# Changing a nanobody along a strand of a Nostoc protein

A methionine sits on a strand of our target, offering a flexible, greasy side chain amid polar and charged neighbours. The target is a DUF1653 domain-containing protein from an unclassified Nostoc, and the binder is a 126-residue nanobody.

Target sequence: MTRDEALELISLGKPCFYTGNILKSFKNRELYIMQLTDSTSTLQAARVSIYPDTCKHSDYKSVWVKFTELTA

Starting nanobody: EVQLLESGGGLVQAGDSLRLSCAASGRDFSELAMGWFRQAPGKEREFVAAISWSRGRTYYADSVKGRFTISRDNAKNTVYLQMNSLKPEDTAIYYCAASYLYSAALARRARNYNYWGQGTQVTVSS

Folding the sequences together gives this model.
Amino acid sequence: MTRDEALELISLGKPCFYTGNILKSFKNRELYIMQLTDSTSTLQAARVSIYPDTCKHSDYKSVWVKFTELTA
Amino acid sequence: EVQLLESGGGLVQAGDSLRLSCAASGRDFSELAMGWFRQAPGKEREFVAAISWSRGRTYYADSVKGRFTISRDNAKNTVYLQMNSLKPEDTAIYYCAASYLYSAALARRARNYNYWGQGTQVTVSS
């Protein structure tokens, strides 16, 4: 996934999907982007969650995933 | 890389209004969520307000709702905090913060912001 694709998904409120092999619980799950690394970072990654953004504060489970392991 | 510079702080009387500005430099201002935090002496830095990168979503601490308004001008790479009906308990150093945040829950916590200004002092006398 590219950074521009990630920003488009965020603007449309659409999920992304995991394509890696390590985080097996993310297979076939809709992932919502909560945060991105800086555009100049050597590590291009997204902070993702299986939960859509709600107004609730506690217990968001989120994980940083490289863009190379994400797709639109 | 993003650099932030706050301005507009000063000494005012209770009931007065004050407008803080935060000028951002660097790339991708339109991709940044922007926030205001404040810190009074002997206290932890506390959330004041945040505005999403896509405009239209704003979030406020309960203590400032109805008195403070956050806004942004993407053409000027600037975020504003309009502070009305100021009280002595609003006395603090006010910090502008930025990150590539897209979640309301994350926007309220200082630890999720990567870029910080140097702060501007606001003093409200009775």
């Amino acid at each position: 996934m590219t950074r521009d694709e990630a920003l488009e998904l965020i603007s449309l409120g659409k999920p992304c999907f995991y394509t890696g092999n390590i985080l097996k619980s993310f297979k076939n799950r809709e992932l919502y982007i909560m945060q991105l690394t800086d555009s100049t970072s050597t590590l291009q990654a997204a902070r993702v969650s299986i939960y859509p953004d709600t107004c609730k504060h506690s217990d968001y489970k989120s994980v940083w995933v490289k863009f190379t392991e994400l797709t639109a | 890389e993003v650099q932030l510079l706050e301005s507009g702080g000063g000494l005012v009387q209770a009931g007065d209004s004050l407008r803080l500005s935060c000028a951002a430099s660097g790339r991708d201002f339109s991709e940044l969520a922007m926030g205001w935090f404040r810190q009074a002496p002997g206290k932890e830095r506390e959330f004041v307000a945040a505005i999403s990168w896509s405009r239209g979503r704003t979030y406020y601490a309960d203590s400032v709702k109805g008195r403070f308004t956050i806004s942004r001008d993407n053409a000027k790479n600037t975020v504003y905090l309009q502070m009305n009906s100021l009280k002595p308990e609003d006395t603090a150093i006010y910090y502008c913060a930025a990150s590539y945040l897209y979640s309301a829950a994350l926007a309220r916590r200082a630890r999720n912001y990567n870029y910080w200004g140097q702060g501007t002092q606001v003093t409200v006398s009775s």

Every structure and every effect on binding here comes from computation, with nothing measured. Numbering runs sequentially along each chain and follows no antibody scheme.

The nanobody's third binding loop, CDR3, starts out lying along target M34, Q35 and L36. Each round changes the best design so far, called the template. Changed positions are in CDR3 unless noted.

## Round 1: A to P at position 105, Y to F at position 115

A105 grazes target D53 and H57, while Y115 hydrogen-bonds to target D38. What comes of stiffening the loop and removing a hydroxyl?

Prediction: The modelled interface deteriorates. No reliable pose emerges, so the cause is uncertain, though phenylalanine cannot make tyrosine's side-chain hydrogen bond.

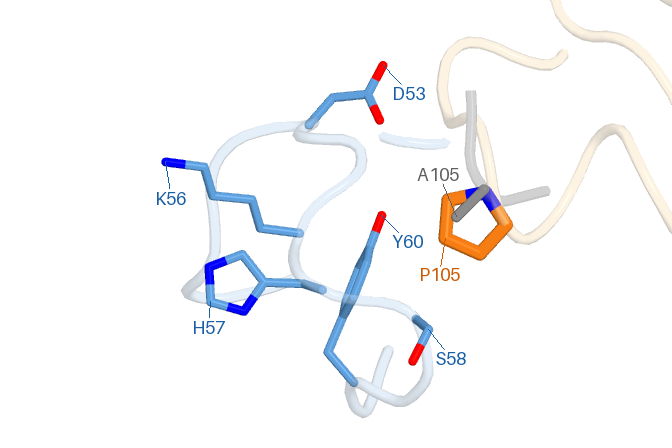
A to P at position 105, with the old side chain gray, the new one orange, and target residues including D53 and H57 blue. Throughout, dashed lines are the polar contacts of just the one model drawn; the discussion ignores those that don't recur across predictions.

## Round 2: S to D at position 99, L to I at position 101

S99 hydrogen-bonds to target Q35, and L101 rests against it. How do an acid and a differently branched side chain fare?

Prediction: A large predicted gain makes this the new template. I101 still meets Q35, while D99 only brushes target Q35 and L36, so the contacts don't explain the gain. Isoleucine's preference for extended backbones may help, but neither change is tested alone.

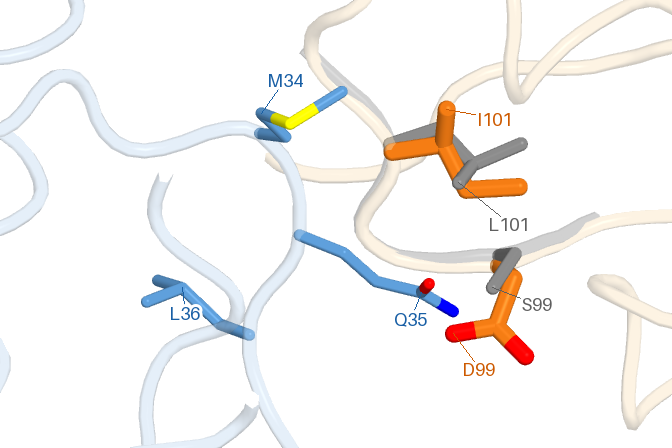
L to I at position 101 and S to D at position 99, beside target M34, Q35 and L36.

## Round 3: N to Y at position 112, Y to L at position 115

N112 hydrogen-bonds to target R47 and, through its backbone, to target Q35. Y115 bonds to target D38. What if one position gains a ring and the other loses it?

Prediction: The pair is predicted to diminish binding sharply. The nanobody has no dependable placement. Leucine cannot keep the D38 bond, but either change could be responsible.

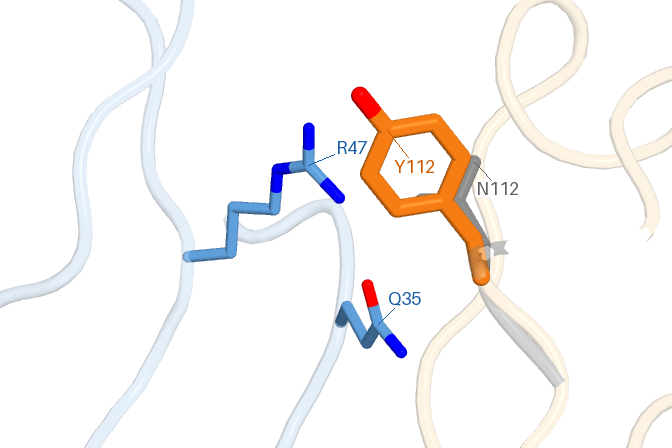
N to Y at position 112, overlaid on the template's pose near target Q35 and R47.

## Round 4: I to F at position 101, A to F at position 104

I101 lies against target Q35, and the backbone of A104 bonds to target D53. Do phenylalanines suit these spots?

Prediction: The modelled interface deteriorates badly, leaving no trustworthy pose. The rings may be too bulky where the loop runs close to the target.

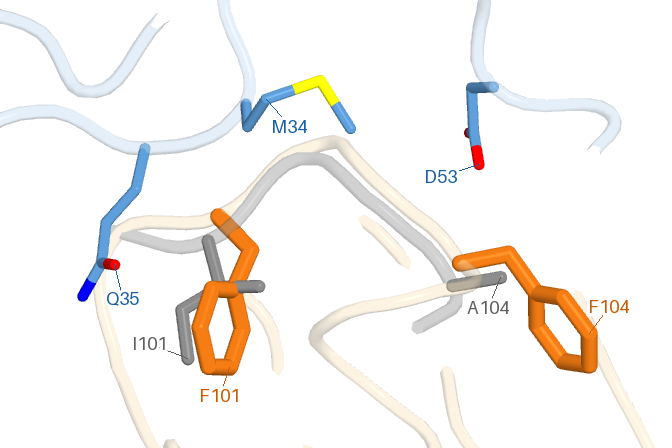
I to F at position 101 and A to F at position 104, with target M34, Q35 and D53.

## Round 5: S to A at position 103, L to K at position 106

S103 and L106 both touch target M34, and L106 also reaches target R47. What happens with one hydroxyl fewer and an added positive charge?

Prediction: A large predicted loss follows. Both residues still touch M34, A103 adds a backbone bond to it, and K106 bonds to target S62. However, the lysine sits near positively charged R47, and repulsion may outweigh those additions.

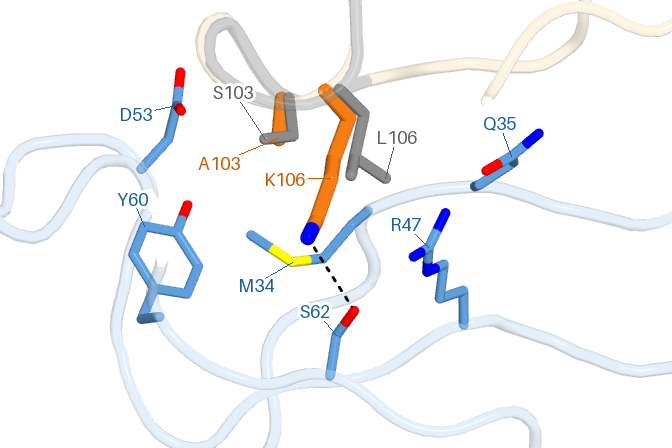
L to K at position 106 and S to A at position 103, with target M34, R47 and S62.

## Round 6: D to E at position 99, N to T at position 112

D99 skims target Q35 and L36, while N112 bonds to target Q35 and R47. How do a longer acid and a branched alcohol compare?

Prediction: They are predicted to diminish binding greatly. E99 and T112 only graze Q35, both bonds from position 112 vanish, and nanobody I101 loses its Q35 contact. The loop seems to loosen around that glutamine.

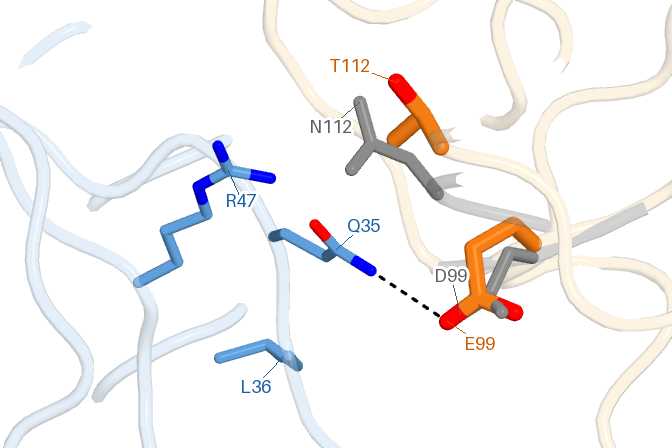
N to T at position 112 and D to E at position 99, with target Q35, L36 and R47.

## Round 7: A to M at position 105, L to W at position 106

In this template A105 touches target Y60, and L106 leans on target M34 and R47. What do larger hydrophobic side chains do?

Prediction: The modelled interface deteriorates severely. M105 meets target K56, and W106 spreads across target M34, Q35, R47, S58, D59 and S62. These contacts don't explain the loss, though covering polar groups without bonding to them can be costly.

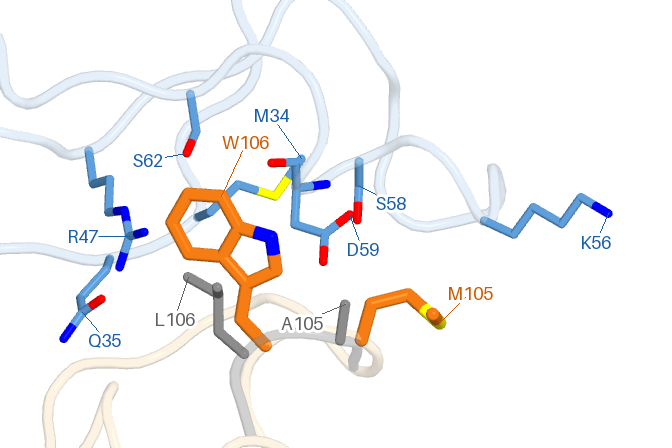
L to W at position 106 and A to M at position 105, with target M34, R47, K56 and D59.

## Round 8: Y to M at position 100, S to M at position 103

Y100 pairs backbones with target L36 and lies against L36 and D38. S103 touches target M34. How does methionine serve in both places?

Prediction: The predicted loss is large, and the pose is uncertain. Methionine may be a poor substitute for the flat ring at 100, or may crowd position 103.

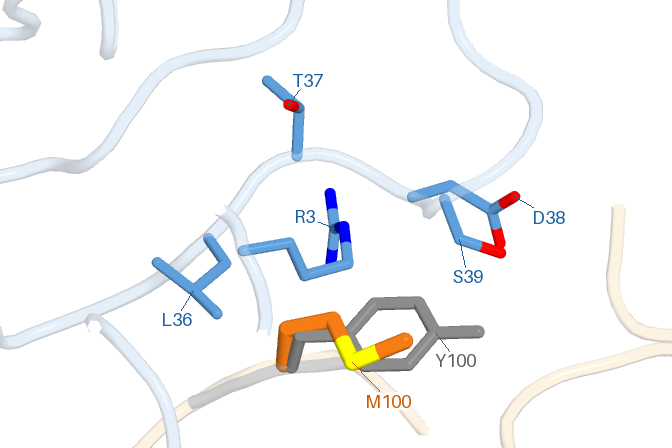
Y to M at position 100, near target R3, L36 and D38.

## Round 9: I to V at position 101, S to N at position 103

I101 contacts target Q35, and S103 contacts target M34. What if the first shrinks and the second grows?

Prediction: Predicted binding diminishes steeply. V101 keeps the Q35 contact, N103 hydrogen-bonds to target D53 and Y60, and nanobody R57 gains a salt bridge to D53. Nothing in these contacts accounts for the result.

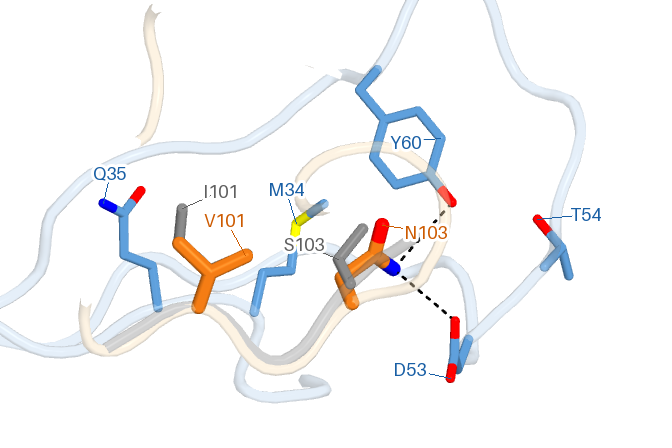
S to N at position 103 and I to V at position 101, with target Q35, D53 and Y60.

## Round 10: L to K at position 106, Y to G at position 115

L106 sits against target M34 and R47, and Y115 bonds to target D38. How does lysine fare alongside glycine?

Prediction: This is a large predicted loss, with no convincing pose. Lysine may again be repelled by R47, and glycine has no side chain to reach D38.

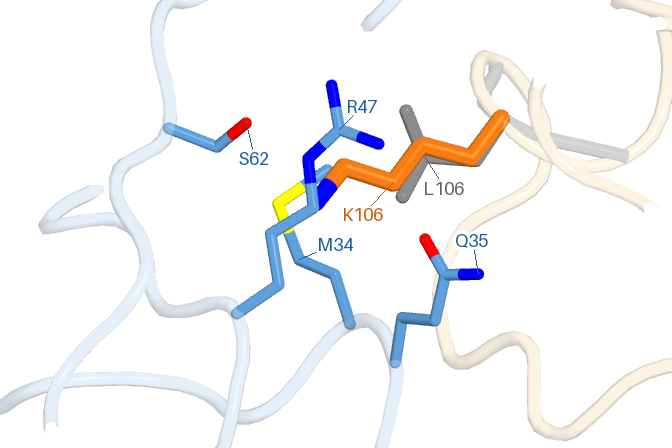
L to K at position 106, overlaid on the template's pose near target M34 and R47.

## Round 11: S to G at position 103, N to Y at position 112

S103 meets target M34, while N112 bonds to target Q35 and R47. What do a freer backbone and an added ring bring?

Prediction: The modelled interface deteriorates greatly, and the nanobody cannot be placed reliably. Glycine might make the loop too mobile, but this round cannot separate the two changes.

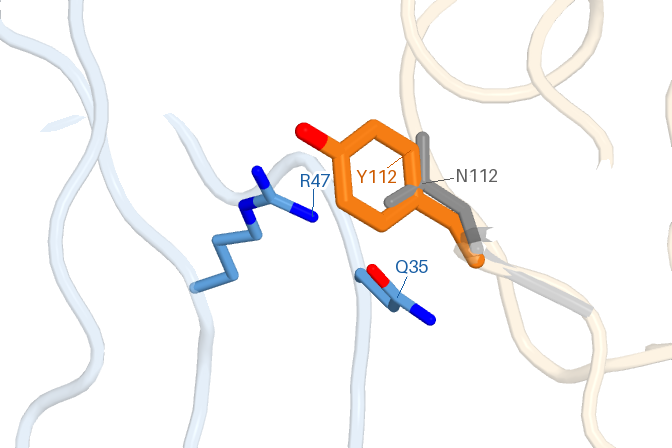
N to Y at position 112, superimposed on the template's pose beside target Q35 and R47.

## Round 12: L to Y at position 32, S to G at position 103

Nanobody L32, in CDR1, has no consistent target contact, and S103 touches target M34. How does the glycine behave with a different partner?

Prediction: A heavy predicted loss results. Y32 brushes target D38, G103 trades packing against M34 for a backbone bond, and nanobody D28 loses its bond to target S39. Two losses with glycine suggest that the serine side chain matters.

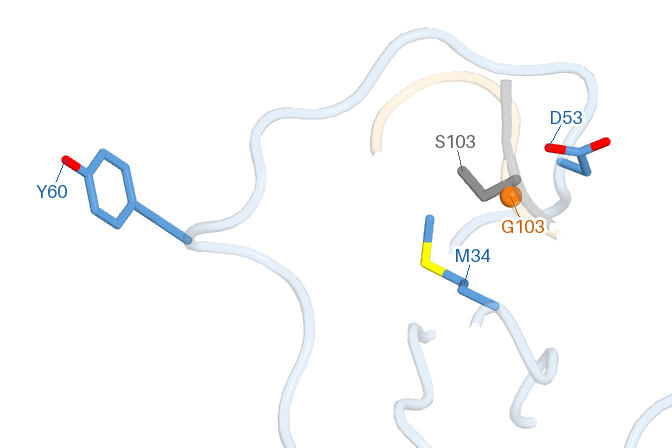
S to G at position 103, with target M34, D53 and Y60.

## Round 13: R to H at position 57, Y to Q at position 102

Nanobody R57, in CDR2, makes no lasting contact. Y102 spans target helix residues L7 and I10 and strand residues M34 to L36, pairing backbones with M34. What do histidine and glutamine offer here?

Prediction: They are predicted to diminish binding markedly, and no credible pose appears. The likelier cause is glutamine, a polar replacement for a ring on a mostly hydrophobic patch.

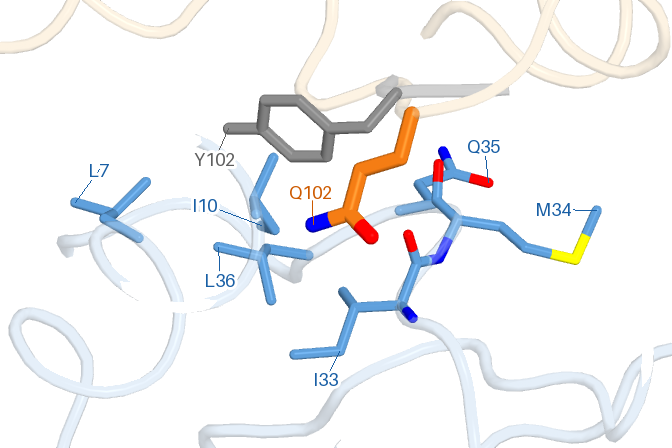
Y to Q at position 102, overlaid on the template's pose among target L7, I10, M34 and L36.

## Round 14: D to Q at position 99, L to Y at position 106

D99 lightly touches target Q35 and L36, and L106 contacts target M34 and R47. What follows from removing a charge and adding a ring?

Prediction: The modelled interface deteriorates sharply. With the pose unresolved the reason is unclear, although tyrosine, like tryptophan earlier, may be too large for position 106.

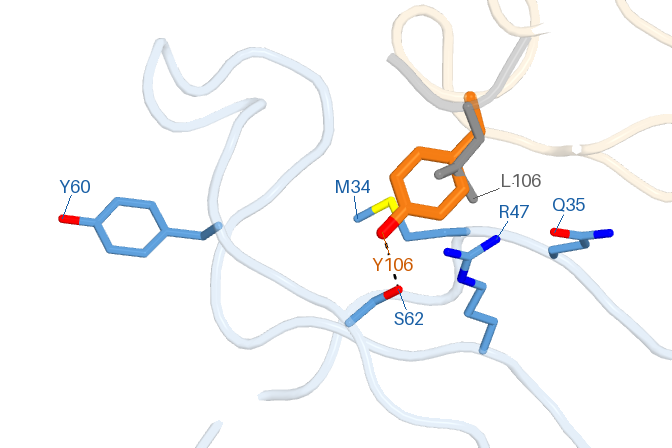
L to Y at position 106, with target M34, R47 and Y60.

## Round 15: Y to W at position 100, Y to E at position 102

Y100 covers target L36 and D38, while Y102 bridges the target's helix and strand. How do a bigger ring and an acid perform?

Prediction: The outcome is a large predicted loss without a reliable pose. Burying a charge near target L7 and I10 is probably unfavorable, and tryptophan's share is unknown.

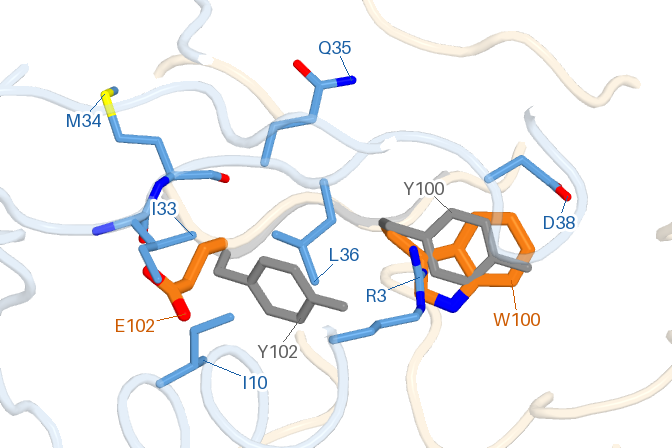
Y to E at position 102 and Y to W at position 100, overlaid on the template's pose near target I10, M34, L36 and D38.

## Round 16: D to N at position 28, N to Y at position 112

D28, in CDR1, bonds to target S39, and N112 bonds to target Q35 and R47. What happens when this tyrosine comes with a neutral amide at 28?

Prediction: The modelled interface improves, and this becomes the template. N28 keeps the S39 bond. Y112 keeps the backbone bond to Q35, lies against target R47 and D59, and hydrogen-bonds to D59, which nanobody L106 now touches too.

Reaching D59 plausibly helps, though N28 may contribute. The result also suggests that rounds 3 and 11 suffer from their changes at 115 and 103.

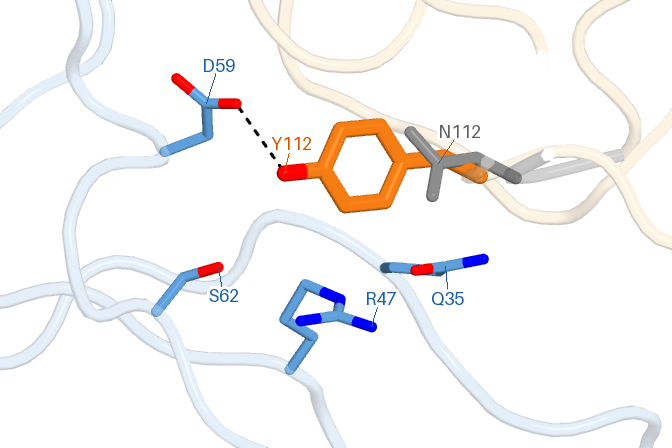
N to Y at position 112, with target Q35, R47, D59 and S62.

## Round 17: Y to V at position 102, A to R at position 105

Y102 still spans the target's helix and strand, and A105 now rests on target D59. What do a small hydrophobic residue and a long basic one do?

Prediction: The pair is predicted to diminish binding. V102 retains target I10 and M34, including the backbone bond, but gives up L7, Q35 and L36. R105 bonds to target D53, C55 and K56, while nanobody Y112 loses D59. The new bonds, here and elsewhere in the loop, apparently fail to compensate.

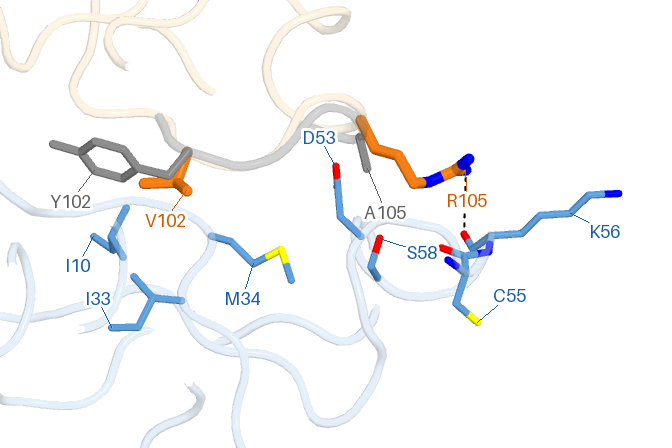
Y to V at position 102 and A to R at position 105, with target I10, M34, D53 and K56.

## Round 18: S to A at position 103, A to R at position 105

S103 touches target M34 and, in this template, bonds to target D53. A105 contacts target D59. How does arginine fare with alanine at 103?

Prediction: The modelled interface deteriorates. A103 touches M34 and D53 without serine's bond, and R105 engages target D53, C55 and K56. Nanobody L106, R109 and Y112 all lose D59, so both arginine variants may draw the loop away from that acid.

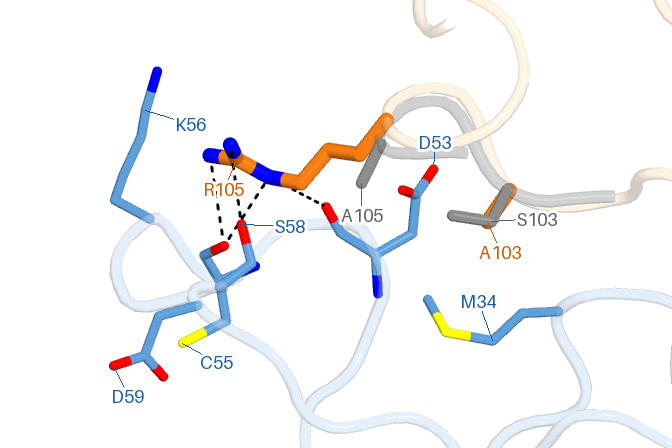
A to R at position 105 and S to A at position 103, with target M34, D53, K56 and D59.

## Round 19: I to G at position 101, Y to G at position 112

I101 rests on target Q35, and Y112 engages target Q35, R47 and D59. What is the effect of removing both side chains?

Prediction: A large predicted loss leaves the nanobody without a dependable pose. Lost packing and a floppier loop are both plausible causes.

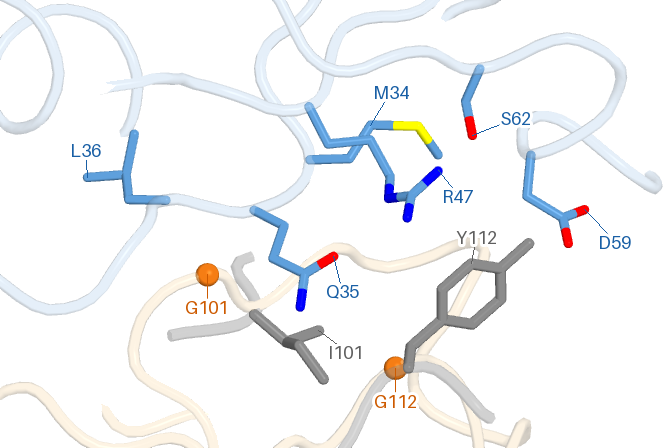
Y to G at position 112 and I to G at position 101, overlaid on the template's pose near target Q35, R47 and D59.

## The resulting design

The round 16 template is the best overall, a large predicted gain over the start with a confidently modelled interface. It carries D to N at position 28, S to D at position 99, L to I at position 101 and N to Y at position 112.

Final nanobody: EVQLLESGGGLVQAGDSLRLSCAASGRNFSELAMGWFRQAPGKEREFVAAISWSRGRTYYADSVKGRFTISRDNAKNTVYLQMNSLKPEDTAIYYCAADYIYSAALARRARYYNYWGQGTQVTVSS

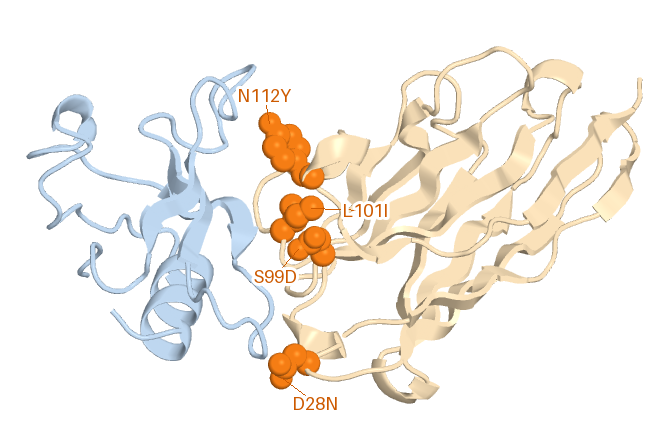
The final complex, with the target pale blue, the nanobody pale orange, and side chains that differ from the start as orange spheres.

## What this target wants

Because every change comes paired with another, preferences at single positions are inferences. The predictions favor a CDR3 that pairs backbones with the target strand, using Y100 at target L36 and Y102 at target M34. The ring at 102 also covers target L7 and I10. Isoleucine at 101, together with the short acid D99, suits the surface around target Q35.

Further along, they favor a small polar serine at 103 and an alanine at 104 beside target D53. Nanobody A105, a mid-sized hydrophobic L106, a salt-bridging R109 and an aromatic Y112 gather around target D59. At the edges, the favored design keeps polar links from nanobody Y115, N28 and E31 to target D38, S39 and R3, respectively.

The predictions disfavor losing the tyrosines, replacing S103, adding bulky rings at 101, 104 or 106, and placing a positive charge at 105 or 106. Extra contacts alone are a poor guide, since several variants gain them and still lose predicted binding.